Target, a carbonic anhydrase from Pleosporineae (possibly one domain of it): MSTSMDPLERLFISNAYYASKQTTKDPDTFTILSQGQTPQILWIGCADSRILETTVCHSKPGDIFVHRNIANTIHPHDDNAASVVEYAVAHLEVDKVVVCGHTKCGGAMASLTGVDLGETLNRWLQPLRAYVQNVHNARL

Starting minibinder: MKSDPVLEVFSPVEEDENGEPRARGIAQTRSGKIKEKDAILNKDGSILYIMDVKEFLELLEELNQ

The binder pairs one strand with target V97 to T103 and another with target I74, while its helix lies against target V85 and V89. All structures and outcomes here come from computation, and none from measurement.

Each variant modifies the template, the best design so far. Replacements are always in the 65-residue binder, and residues numbered above 65 are always the target's.

What does P5->W/D52->W do, given that P5 rests on target P76 and D52 grazes D95 and K96?

Prediction: The variant underperforms in silico and has no reliable pose. Two bulky indoles may be hard to accommodate.

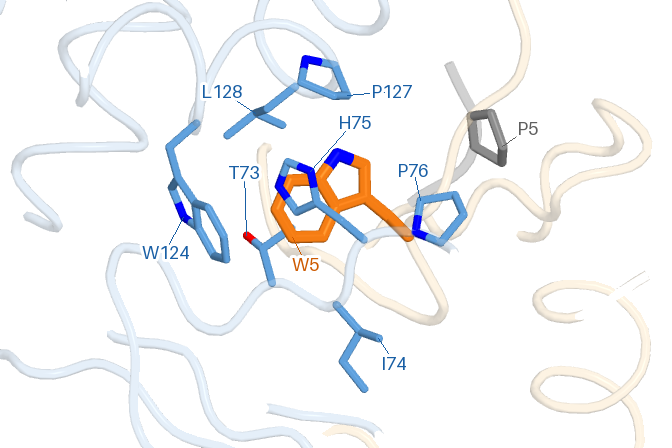
P5->W near target P76 and P127, with the old side chain gray, the new one orange and target residues blue. These views use one predicted model apiece and draw its polar contacts as dashes; the description keeps to bonds found in a majority of the models.

Binder L48 sits against target W43, V98 and C100, N64 hydrogen-bonds to H77, Q28 skims Y131, and E36 has no lasting contact. How does Q28->L/E36->Y/L48->S/N64->Q fare?

Prediction: It is expected to hurt greatly, leaving placement uncertain. Small, polar serine probably leaves a hydrophobic patch uncovered.

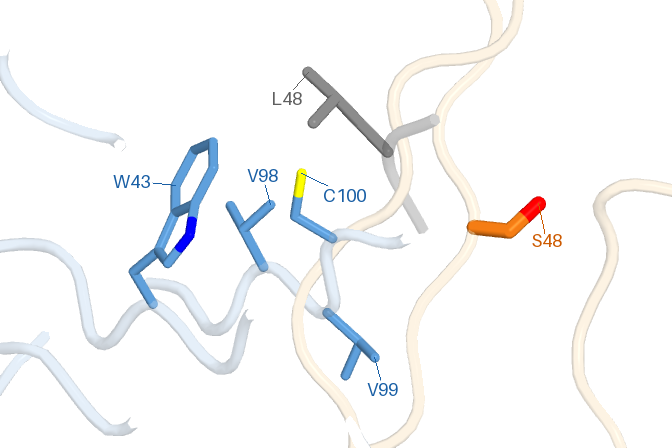
L48->S beside target W43, V98 and C100.

What about R30->K/E36->R/S46->T/L48->K, where S46 touches target I51, L48 covers that patch, and the others lack steady partners?

Prediction: Modelled binding is far worse, with no dependable pose. Burying lysine's charge is a plausible cause.

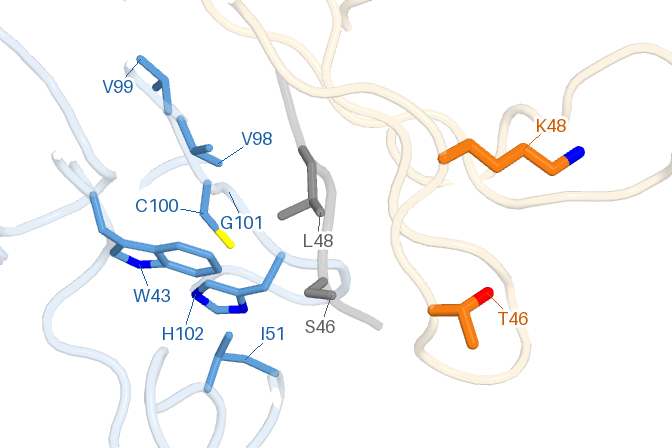
L48->K/S46->T near target W43, I51 and V98.

Binder F56 nestles among target I44, I74, V85 and V97, while S11 brushes H102, Q28 brushes Y131 and R30 is free. What follows from S11->N/Q28->N/R30->I/F56->A?

Prediction: This variant underperforms badly in silico and finds no clear pose. Alanine likely leaves the ring's hydrophobic pocket empty.

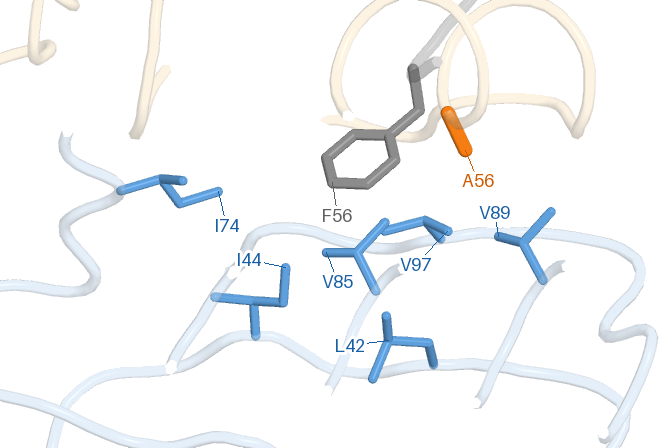
F56->A among target I44, I74, V85 and V97.

How does L41->F/L63->F compare, when L41 grazes target T103 and L63 leans on I74 and P76?

Prediction: It is predicted to bind far worse. Rigid rings may crowd these spots, but there is no trustworthy pose to confirm it.

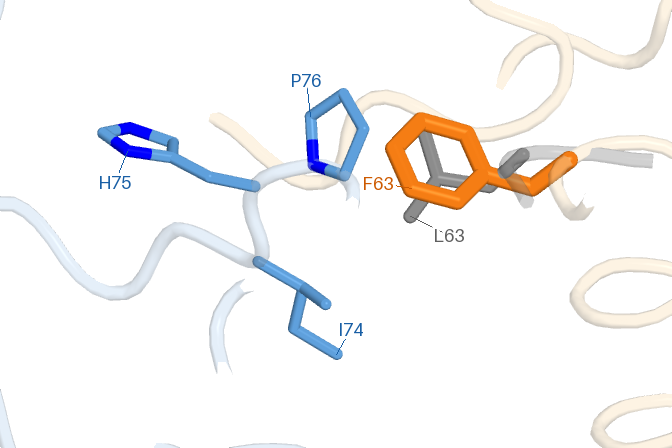
L63->F beside target I74, H75 and P76.

Binder E8 touches target L128, Y49 pairs backbones with V99, and N64 bonds to H77. What comes of E8->I/Y49->K/N64->L?

Prediction: Computed binding falls sharply, and the pose is unresolved. Lysine beside hydrophobic V99 or the loss of asparagine's hydrogen bond could contribute.

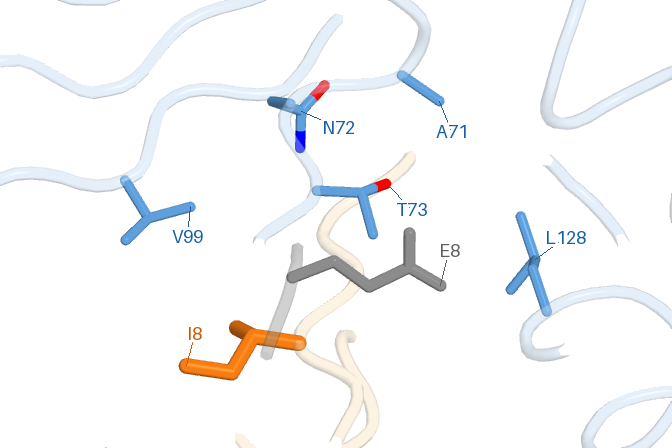
E8->I near target T73 and L128.

What about Y49->M/V53->A, where Y49 pairs with target V99 and V53 meets V89, V94 and D95?

Prediction: It outperforms the template in silico and takes its place. M49 keeps the pairing and adds side-chain contact with V99, A53 bonds to the D95 backbone, and binder D52 gains a salt bridge to K96. Slimmer side chains may let the backbones draw closer, outweighing contacts lost at the helix's end.

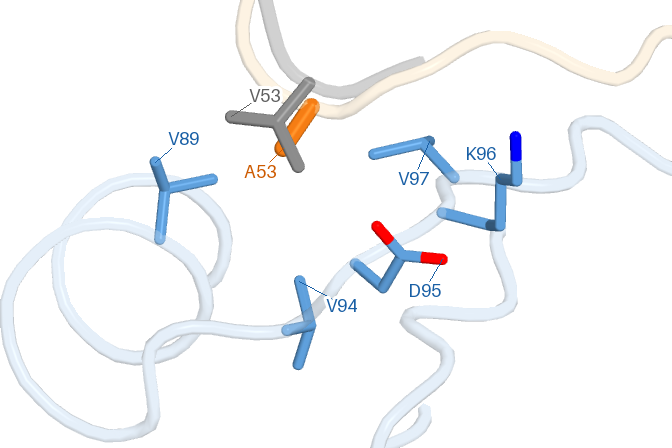
V53->A beside target V89, V94 and D95.

Binder R24 has no steady partner, and M49 now lies against target V99. What does R24->K/M49->F do?

Prediction: The pair is expected to hurt. F49 retains the backbone bond but loses the packing, suggesting that flexible methionine fits better than a ring.

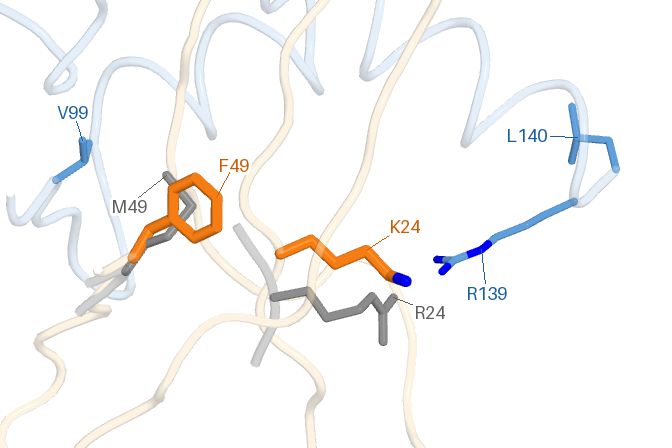
M49->F/R24->K with target V99, R139 and L140.

Binder F10 covers target L128 and Y131, P12 is free, E14 skims R139, and F56 fills its pocket. How does F10->Y/P12->F/E14->M/F56->V fare?

Prediction: Much worse binding is predicted. The pose shifts, F12 joins Y10 on L128, and binder L7 loses its pairing with I74. V56 reaches only V97, so it probably underfills the pocket.

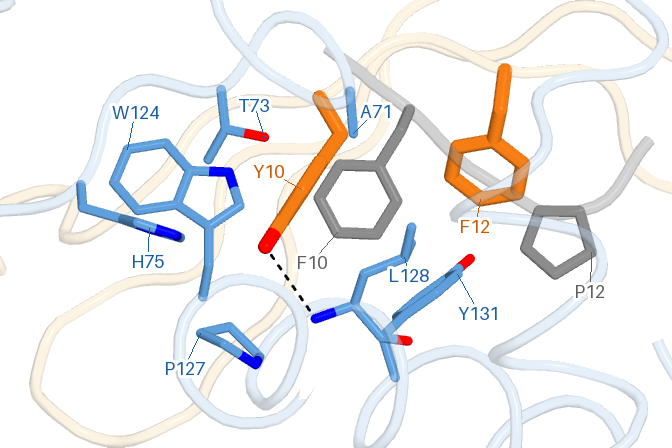
F10->Y/P12->F near target T73, L128 and Y131.

What of S3->N/E8->F/F10->T/S46->T? Binder S3 is free, E8 bonds to target T73 and touches L128, F10 covers L128 and Y131, and S46 brushes target I51 and C100.

Prediction: These replacements are expected to help, and are carried forward. F8 spreads over T73, P127, L128 and Y131, T10 keeps its predecessor's partners, and T46 settles against target I51 and C100. Binder D4 and P5 gain hydrogen bonds to H75. Better hydrophobic coverage may explain the gain.

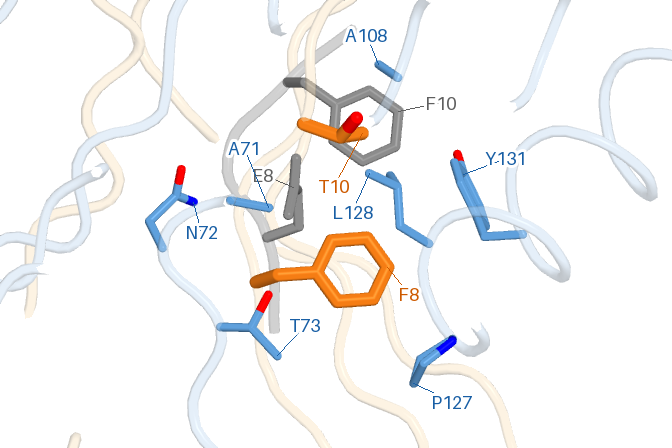
E8->F/F10->T against target T73, P127, L128 and Y131.

Binder D4 hydrogen-bonds to target H75 and H77, whereas G25 makes no lasting contact. What does D4->Y/G25->A change?

Prediction: It roughly ties in silico, so the template stays. Y4 moves onto P127 and binder N3 bonds to H75, perhaps offsetting aspartate's lost bonds.

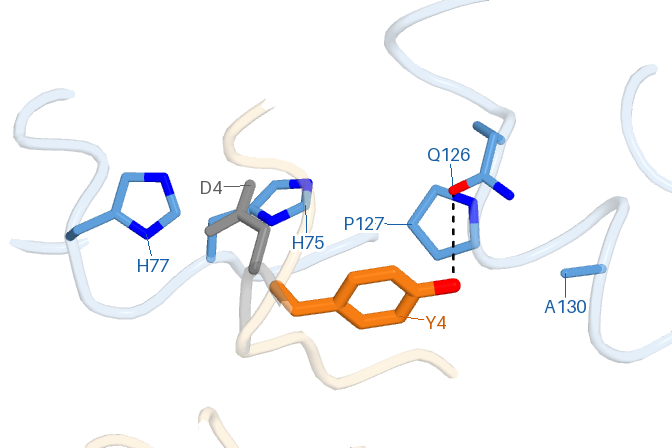
D4->Y near target H75, H77 and P127.

How about P12->I/E15->D/E36->D, whose old residues lightly touch target T103, R139 and Y131, respectively?

Prediction: Modelled binding is about the same, and the template stands. I12 reaches A108, V132, A138 and L140, and D15 forms a salt bridge with R139. These added contacts leave the tie unexplained.

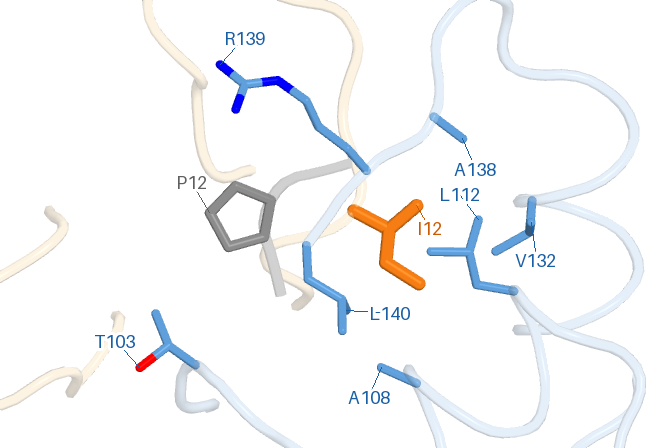
P12->I among target A108, V132, A138 and L140.

Binder P12 still grazes T103, L48 covers target W43, V98 and C100, and N64 now lacks a steady partner. What follows from P12->L/L48->M/N64->A?

Prediction: This variant is predicted to bind far better and becomes the template. L12 meets L112, Y131 and A138, M48 holds target W43 and V98, and the A64 backbone bonds to H77. Binder V13 also pairs backbones with R139. Leucine may seat the loop well, but no replacement can be credited alone.

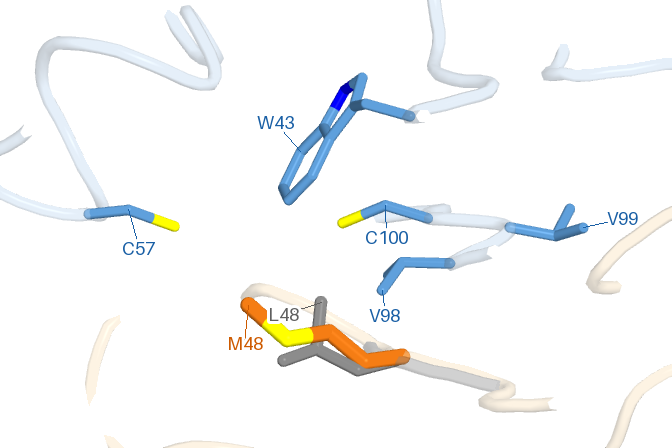
L48->M beside target W43 and V98.

What does V13->F/E15->M/F56->W/L57->I do? Binder V13 pairs with target R139, E15 skims N137, F56 occupies its pocket, and L57 brushes V85 and V89.

Prediction: It underperforms heavily in silico. F13 abandons R139 for T103, and the bonds from binder D4 and P5 to H75 vanish. W56 adds I74, but its bulk may displace other parts of the binder.

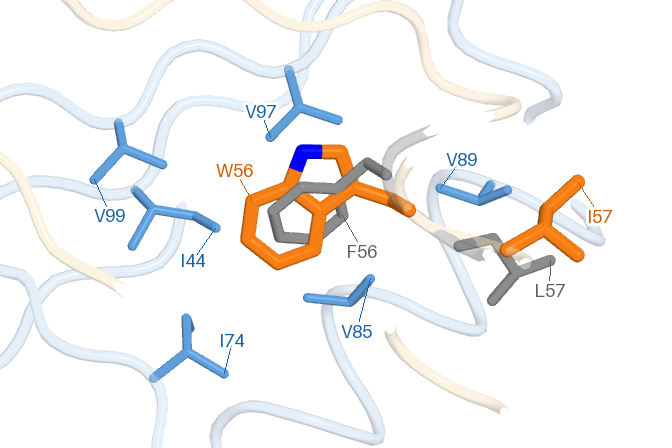
F56->W/L57->I among target I44, I74, V85 and V89.

Binder D4 bonds to target H75 and A64 to H77, F8 covers T73, P127 and L128, and L12 meets L112, Y131 and A138. How does D4->E/F8->Q/L12->P/A64->N compare?

Prediction: Expect it to hurt substantially. Q8 bonds to A71 and T73 but leaves P127, P12 returns to T103, and the R139 pairing disappears. New polar bonds apparently cannot repay those losses.

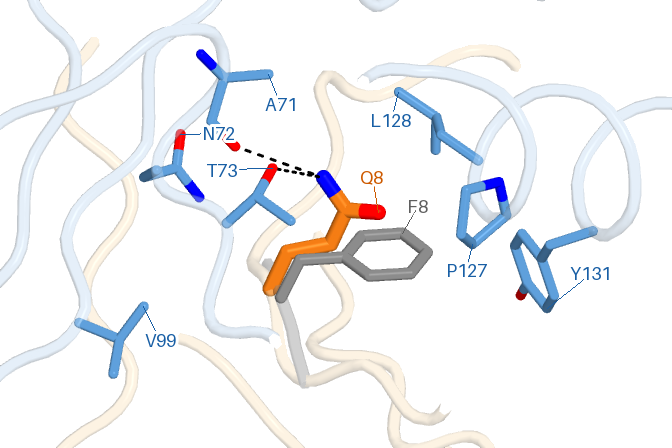
F8->Q near target A71, T73, P127 and L128.

What about L7->D/T10->D/E14->I/L63->R, where L7 pairs with target I74, T10 and E14 engage Y131, and L63 rests on P76?

Prediction: Computed binding is far worse. D7 loses the pairing, D10 turns to N72 and T73, and R63 keeps no steady contact. Charges probably suit the nonpolar I74 and P76 poorly.

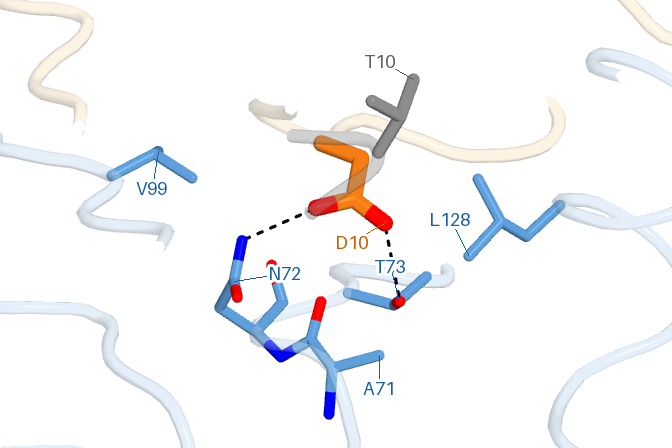
T10->D near target N72 and T73.

Binder E14 bonds to target Y131 and touches V135, while M49 lies on V99. What comes of E14->P/M49->F?

Prediction: It is predicted to bind worse. P14 keeps V135 without the hydrogen bond, and F49 again gives up packing against V99. Either loss could be responsible.

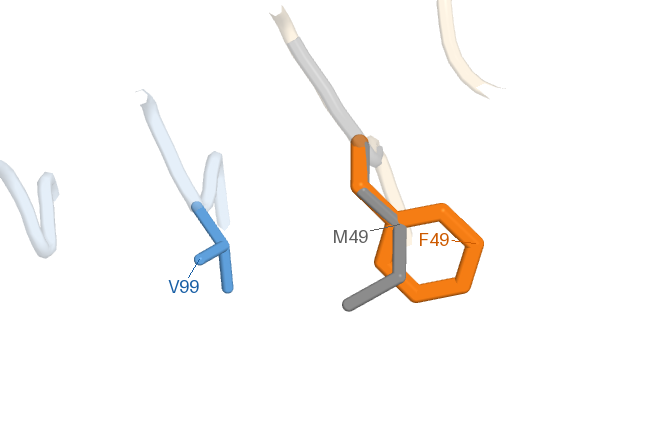
M49->F beside target V99.

How does A53->L/F56->Y fare, with A53 tucked against target V89, V94 and D95, and F56 against target I44, V85, V97 and V99?

Prediction: In silico, it underperforms by a wide margin. The binder shifts, L53 keeps its backbone bond, and Y56 contacts only I74 and V97. Extra bulk or a buried hydroxyl may unseat the helix.

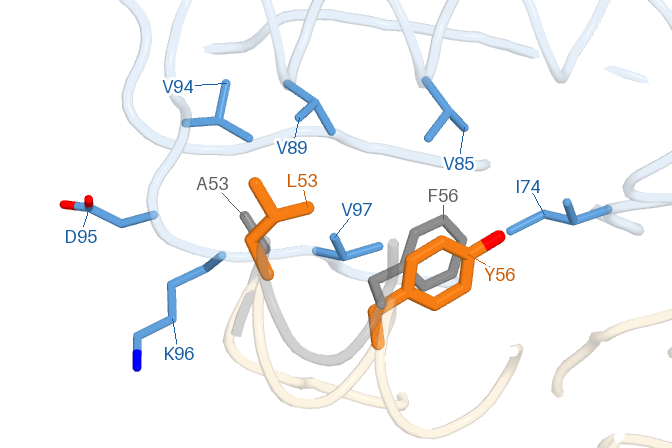
A53->L/F56->Y near target I74, V89, V94 and V97.

Binder V6 touches target H75 and P127, and E36 grazes Y131. What does V6->I/E36->I do?

Prediction: The pair is expected to hurt severely. I6 trades H75 for T73, I36 finds no partner, and binder D4 and P5 lose their H75 bonds. One added carbon may be enough to disturb this segment, though that replacement is not tested alone.

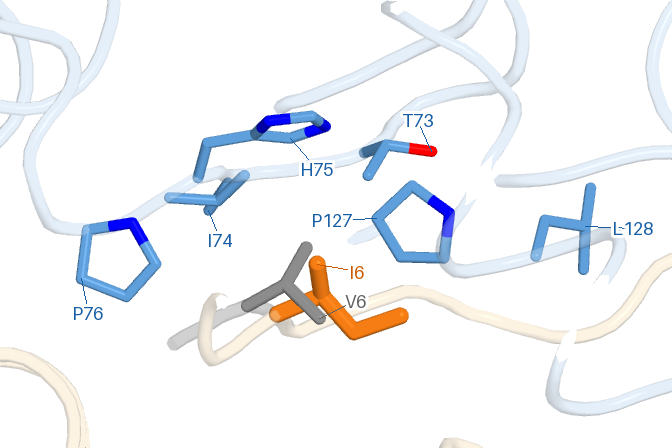
V6->I near target T73, H75 and P127.

The best design, predicted to bind far better than the start, combines Y49->M/V53->A, S3->N/E8->F/F10->T/S46->T and P12->L/L48->M/N64->A.

Its sequence: MKNDPVLFVTSLVEEDENGEPRARGIAQTRSGKIKEKDAILNKDGTIMMIMDAKEFLELLEELAQ

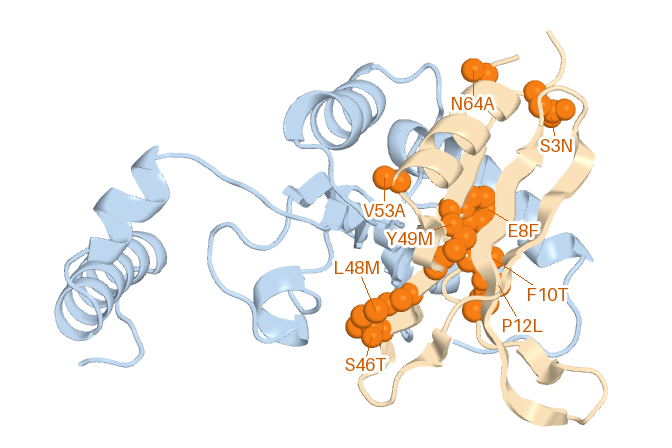
The final complex, with the target pale blue, the binder pale orange and side chains that differ from the start as orange spheres.

The predictions favor backbone pairing flanked by closely fitted hydrophobic side chains. Binder positions 45 to 53 run along target T103 to D95, while binder L7 pairs with I74 and V13 with R139.

Around that frame, they favor phenylalanine at 56 in the V85 and V97 pocket and at 8 over P127 and L128. Leucine or methionine suits 48, flexible methionine 49, small alanine 53, and leucine 12 and 63. Hydrogen bonds to target H75 appear worth preserving.

Since replacements come in groups, the cautions are inferences: avoid polar residues at 48, charges at 7 and 63, a ring at 49, resizing 56, and extra bulk at 6 or 53. More contacts alone do not ensure better predicted binding.